# Side-chain requirements at a helical site on a calcineurin-like phosphoesterase

Exposed hydrophobic side chains bordered by arginines and lysines pose a twofold problem: a binder has to cover the nonpolar surface while accommodating the charges around it. Such a site lay on the target, a calcineurin-like phosphoesterase domain-containing protein from unclassified Lentisphaerota. All structures and binding effects described here were predicted by computation, and none was measured.

Target sequence: MNHDNYILIADSHLRQGEEGPFFEMLDRILQYRPAGVLFLGDIFELWIALDGYESDIHSRFLQWCREAKKQFEVGFIVGNHEFYIIRRYADAFTWITEYQHILEKPCVLLLHGDLLNLADKGYFVLRRFLRHPITRFLLKITGYSIGPKVANYVLMSLKPKNLQFKRSLPMPYLEQFSKQSAGNRFKKIFAGHFHHHHELDFSGGVPCEILPAWGTAGQIVLLQPDLKSECGPWQELLK

Starting minibinder, 69 residues: MTEEEVLEYLEKYAKYIKKLKEVGDDDEKSFKILRKMNKALEEMYEKYGPENIPEIDEQFEKILEKYEN

The two are predicted to dock like this:
């Protein structure tokens, strides 16, 4: 029996050796048969999609996506911990983007959430640093020689911003984005990145729902065709 | 942006890559070099206008494709 809802997942930050429960959930999703599964970024603690920078968890995930997309929609929004996936693995997904995606039924906007504060120029340049064609080119031709140093720089540079958002939401920027989105065809905004579940309704703006981090509880959001959503552990929701 | 300008930035980044290899496992020195590389990108975007970033990155992509394998 097929379900007509979508499964939204974000911020699992998977590392090699900790992936078991996540892949158990992925197997359950295949049995559940949703309308789609939509990954809203930072599924991996770090993914640099170049030879010599990947591990078995990345190839297992890609294989799952290739099999799942034969049955339902598999969408992936690249988080701020994931790099170069589109150029190498776009064919593993129904769709993949570095920015945002509009789901059509229900009509909602999906994004990771790391780009909501446009005034943080330091973050934008850092985000572009690893994504720049020169950087990718040099990492590709140098292989393992500098990869760990670059990975460590990125992770350490992101850490202060990630901790800040875990303590409190950037409410002025969320409100601005919600209000600037008014008049668009989508009726609700879903984002990850901030790691705590919130439902936000700003007067005159488009409602926003922030996904929890997948975490140890395996938290997901189920999205119904009528825009109703339910948040909880995947073991409870995917029955 | 010209191919000569792209190669100029590539050469600048290559010098930083060489320094990163030379400092070995010293995280503090590595972080300083990587910060300089990030700063160089910031200066490039400021020079050509941040509103032009998608076009600039596409031009880099096209030119660098000539030198991949």

Binder helix 1 lay along target I134, L138 and I146, helix 2 covered target F129 and Y153, and helix 3 crossed target P133 and F137. A script made each candidate by substitution in the current lead, initially the starting design.

## Contacts at target K149 and around I134

The first candidate carried S30Q, at a helix 2 serine that only grazed target K149. Predicted binding was essentially unchanged, and the substitution was not kept. The longer glutamine rested against K149 with no evident benefit.

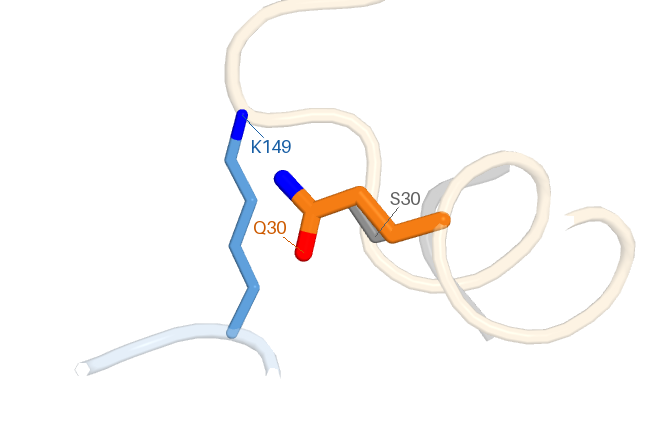
S30Q beside target K149, with the old side chain gray, the new one orange and target residues blue. In every panel, a dashed line is a polar contact in that particular model; the discussion ignores those that don't recur across predictions.

S30Q was next paired with L64R, which replaced a helix 3 leucine lying against target P133, I134 and F137. Predicted binding was weaker, and the binder could not be placed reliably. Since S30Q alone had been neutral, the likely cause was the arginine's charge on a nonpolar patch.

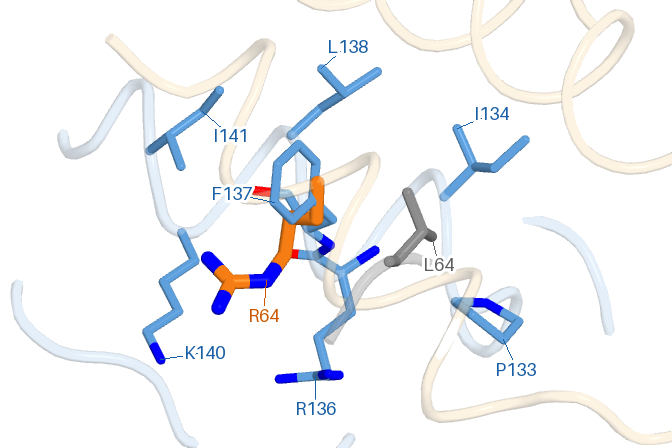
L64R, overlaid on the earlier design's pose, near target P133, I134, R136, F137 and K140.

Y13I and L64I together changed a helix 1 tyrosine that covered target I134 and L138 and that same helix 3 leucine. The modelled interface deteriorated, leaving the binding geometry uncertain. Both new residues were hydrophobic, suggesting that shape mattered too, although neither could be blamed individually.

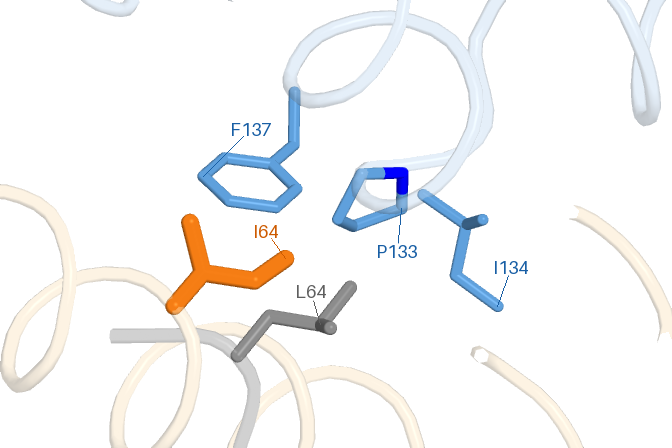
L64I beside target P133, I134 and F137.

L10Y replaced a helix 1 leucine in contact with target I134. It was predicted to diminish binding, so the starting design remained the current lead. No dependable arrangement emerged, but the larger, hydroxyl-bearing ring may have fitted this nonpolar spot poorly.

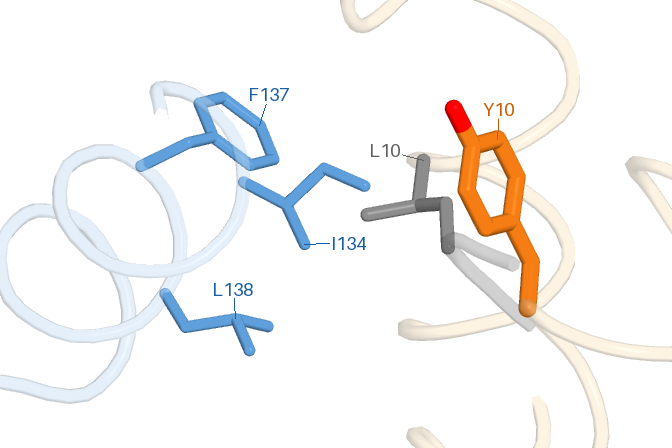
L10Y near target I134, F137 and L138.

## Surfaces around target I146 and P133

L20M altered a helix 1 leucine that touched target I146 and K149 and formed a backbone hydrogen bond to K149. Predicted binding stayed about the same, and leucine was retained. Methionine reproduced these contacts, as might be expected of a flexible nonpolar residue of similar size.

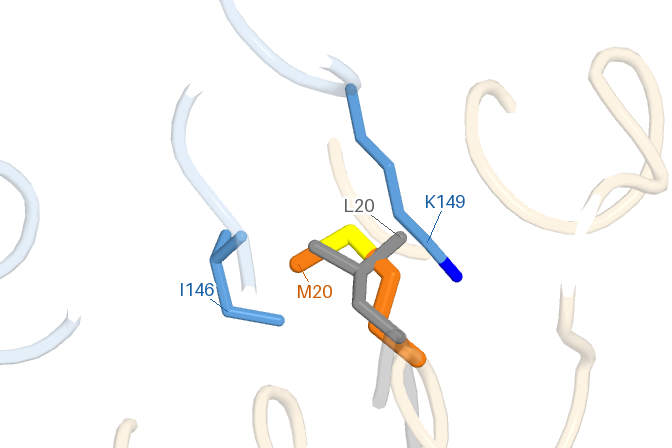
L20M beside target I146 and K149.

Another candidate combined I17V, where helix 1 met target L138 and I146, with E42Q, where helix 2 brushed target V125. The modelled interface improved, and this became the current lead. Valine preserved the isoleucine's contacts, and glutamine settled against V125. Elsewhere, binder R35 reached target Y153, and binder E68 gained a salt bridge to target R87. Either trimming the isoleucine or removing a charge beside V125 could have helped.

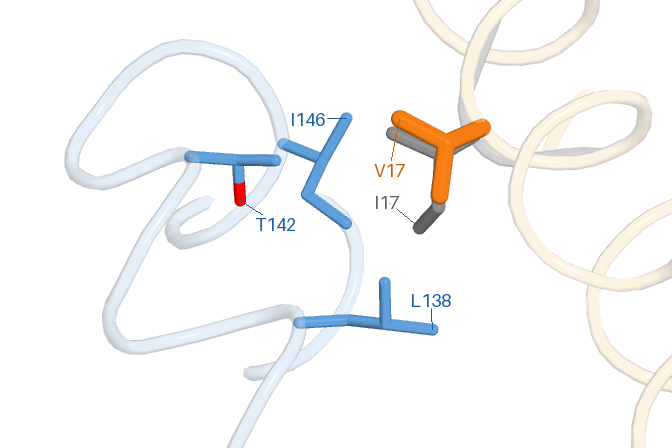
I17V among target L138, T142 and I146.

S30H and F60M changed the serine near target K149 and a helix 3 phenylalanine seated on target H132, P133 and I134. Predicted binding was much weaker, and both were discarded. Histidine found no stable partner, while methionine kept the ring's neighbors. Binder Y13 lost target L138, and binder G24 and D27 lost hydrogen bonds to target K149 and N152. Either substitution may have loosened the wider fit.

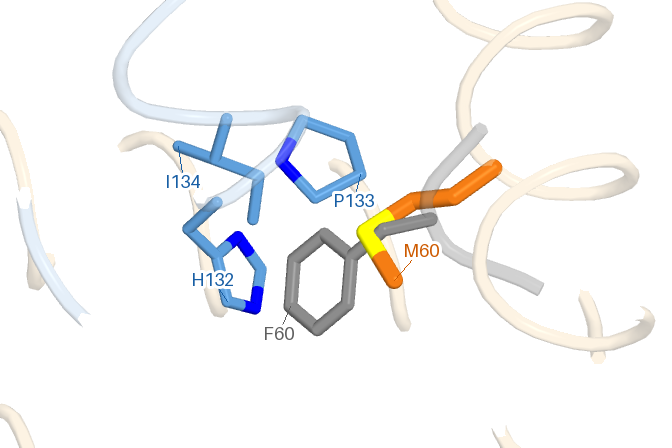
F60M against target H132, P133 and I134.

## Positions facing target Y153 and I141

R35D reversed the charge of a helix 2 arginine that leaned on target Y153. Predicted binding was greatly improved, and the substitution was carried forward. Aspartate maintained the contact and added a hydrogen bond to Y153, while binder S30 closed against target K149 and binder D27 lost its bond to target N152. The new hydrogen bond probably contributed, as may the negative charge near a basic surface.

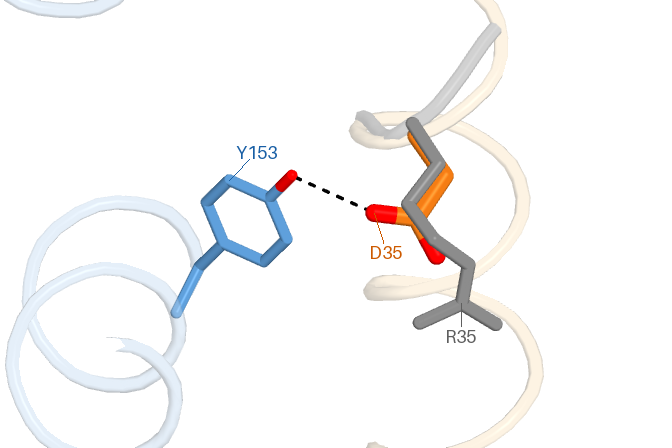
R35D beside target Y153.

A14M lengthened a helix 1 alanine that had no consistent contact with the target. It was predicted to boost binding and joined the current lead. Methionine reached target I141, plausibly covering hydrophobic surface beyond alanine's reach. Binder E68 also drew against target K140, although binder E65 lost a salt bridge to target R87.

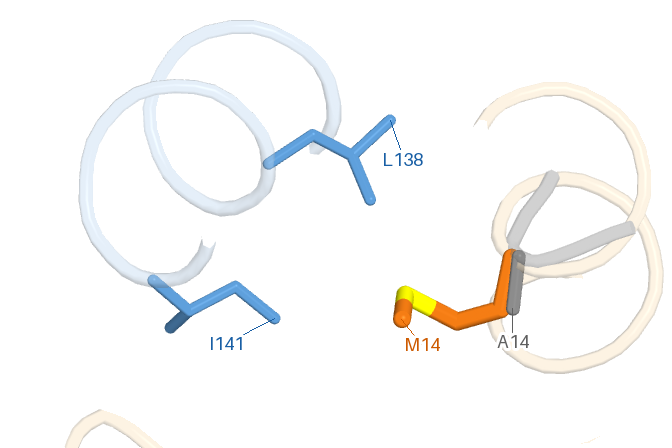
A14M near target L138 and I141.

## Helix 3 beside target R87

E61D shortened a glutamate that formed a salt bridge with target R87 and touched target P133. The modelled interface neither improved nor deteriorated appreciably, so glutamate stayed. Aspartate kept both interactions, suggesting that either chain length could position the charge.

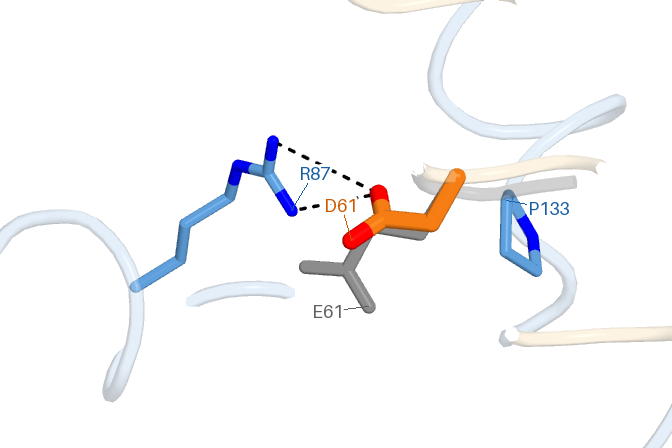
E61D beside target R87 and P133.

E65L replaced a glutamate by then only marginally in contact with target R87. Predicted binding was effectively unchanged, and the current lead stood. Leucine was equally peripheral, which probably explained the tolerance, even though binder E68 lost its salt bridge to target K140.

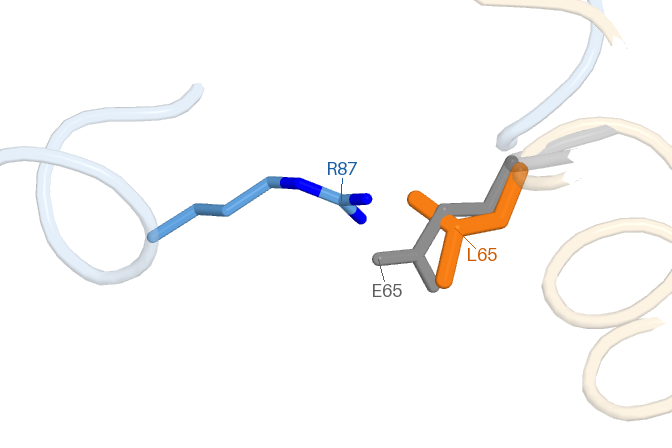
E65L near target R87.

## The binding faces of helices 1 and 2

L20N and Y45F changed the leucine against target I146 and a helix 2 tyrosine that lay on target R128 and hydrogen-bonded to target H132. The modelled interface deteriorated sharply, and neither was kept. Asparagine still touched I146 and added a hydrogen bond to target K149, whereas phenylalanine contacted R128 and H132 without a hydrogen bond. Binder L10 lost target I134, and binder F31 lost target N152. Polarity beside I146, the missing hydroxyl, or both may have been responsible.

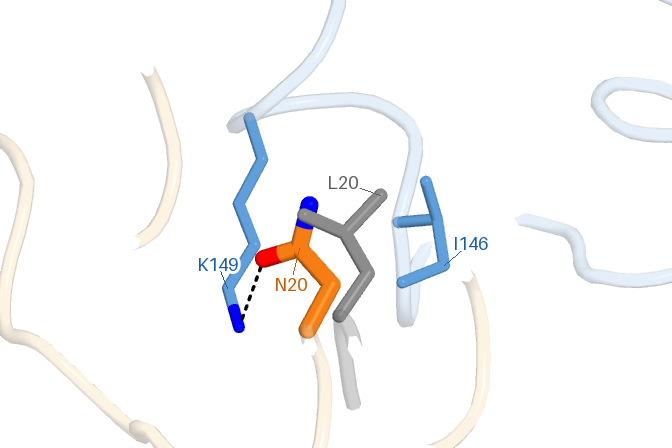
L20N beside target I146 and K149.

Y13H and M14Q altered adjacent helix 1 residues, the first covering target I134 and L138 and the second target I141. Predicted binding was reduced, and the candidate was dropped. Histidine retained the tyrosine's partners, but glutamine only skimmed L138 and I141. The more polar pair probably covered this hydrophobic stretch less well, though their separate effects were unresolved.

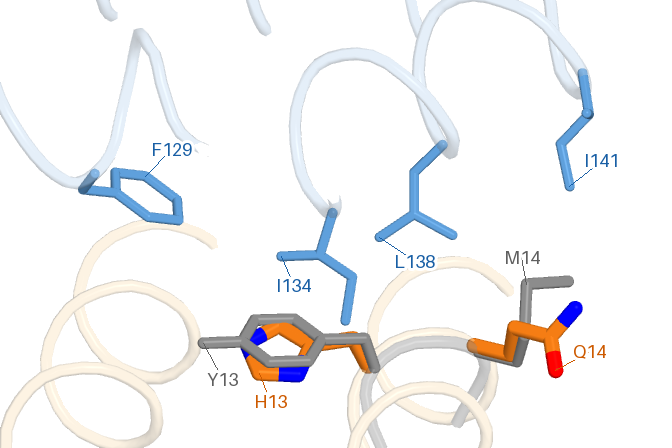
Y13H and M14Q near target F129, I134, L138 and I141.

N38W replaced a helix 2 asparagine resting on target F129. Predicted binding was far weaker, so asparagine remained. Tryptophan reached target F129, L130 and Y153, but the binder shifted. Despite new contacts elsewhere, binder L10 and Y13 both left target I134, and L10 also left target F137. The bulky ring appeared to have levered helix 1 off its seat.

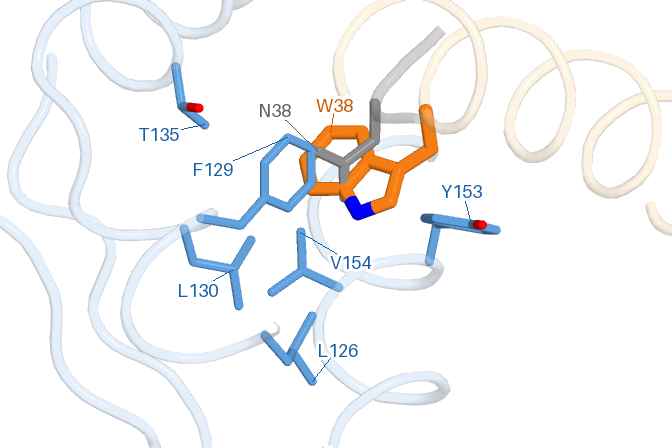
N38W, with the old binder overlaid on the new pose, among target L126, F129, L130 and Y153.

S30W enlarged the serine that by then lay against target K149. It was predicted to diminish binding severely and was not adopted. Tryptophan contacted target I146 and K149, and binder D27 gained a salt bridge to K149. However, binder V17 and L20 lost I146, and L20 lost its backbone hydrogen bond to K149. Unlike the slender glutamine tolerated earlier, the ring probably competed with helix 1 for this surface.

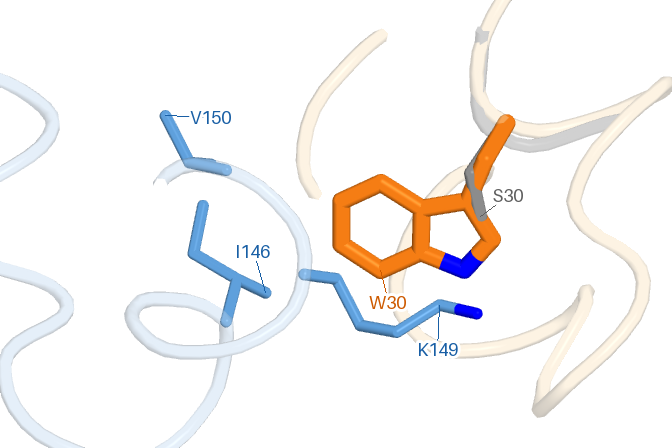
S30W beside target I146, K149 and V150.

## The assembled interface

The best design overall was the A14M candidate, which also carried I17V, R35D and E42Q. Its predicted binding was far stronger than that of the starting design, and its interface was modelled with confidence.

Final sequence: MTEEEVLEYLEKYMKYVKKLKEVGDDDEKSFKILDKMNKALQEMYEKYGPENIPEIDEQFEKILEKYEN

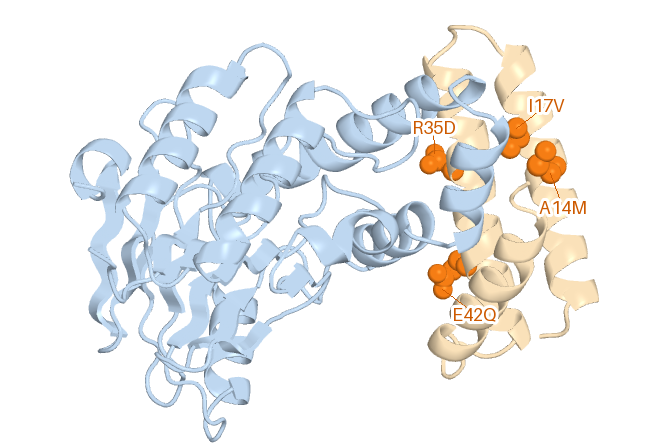
The final complex, with the target pale blue, the binder pale orange and side chains differing from the start as orange spheres.

The predictions favored well-fitted nonpolar and aromatic side chains over the target's hydrophobic surface. Binder L10, Y13, M14, V17 and L20 covered the stretch from target I134 to I146, while binder F60, L64 and Y67 covered target H132 to F137. On helix 2, binder F31, L34, M37 and L41 lay around target F129 and Y153, although these were never varied.

Among polar contacts, the favored design placed aspartate at binder position 35 to hydrogen-bond with target Y153, tyrosine at 45 for target H132, and acidic residues at 61 and 68 for the basic rim of target R87, R136 and K140. Methionine at 20, glutamine at 30, aspartate at 61 and leucine at 65 were tolerated without gain.

The predictions argued against tyrosine at binder position 10, arginine at 64 and, less certainly, more polar residues along the contact face of helix 1. They strongly disfavored tryptophan at 30 or 38, where added local contact came at the expense of packing elsewhere.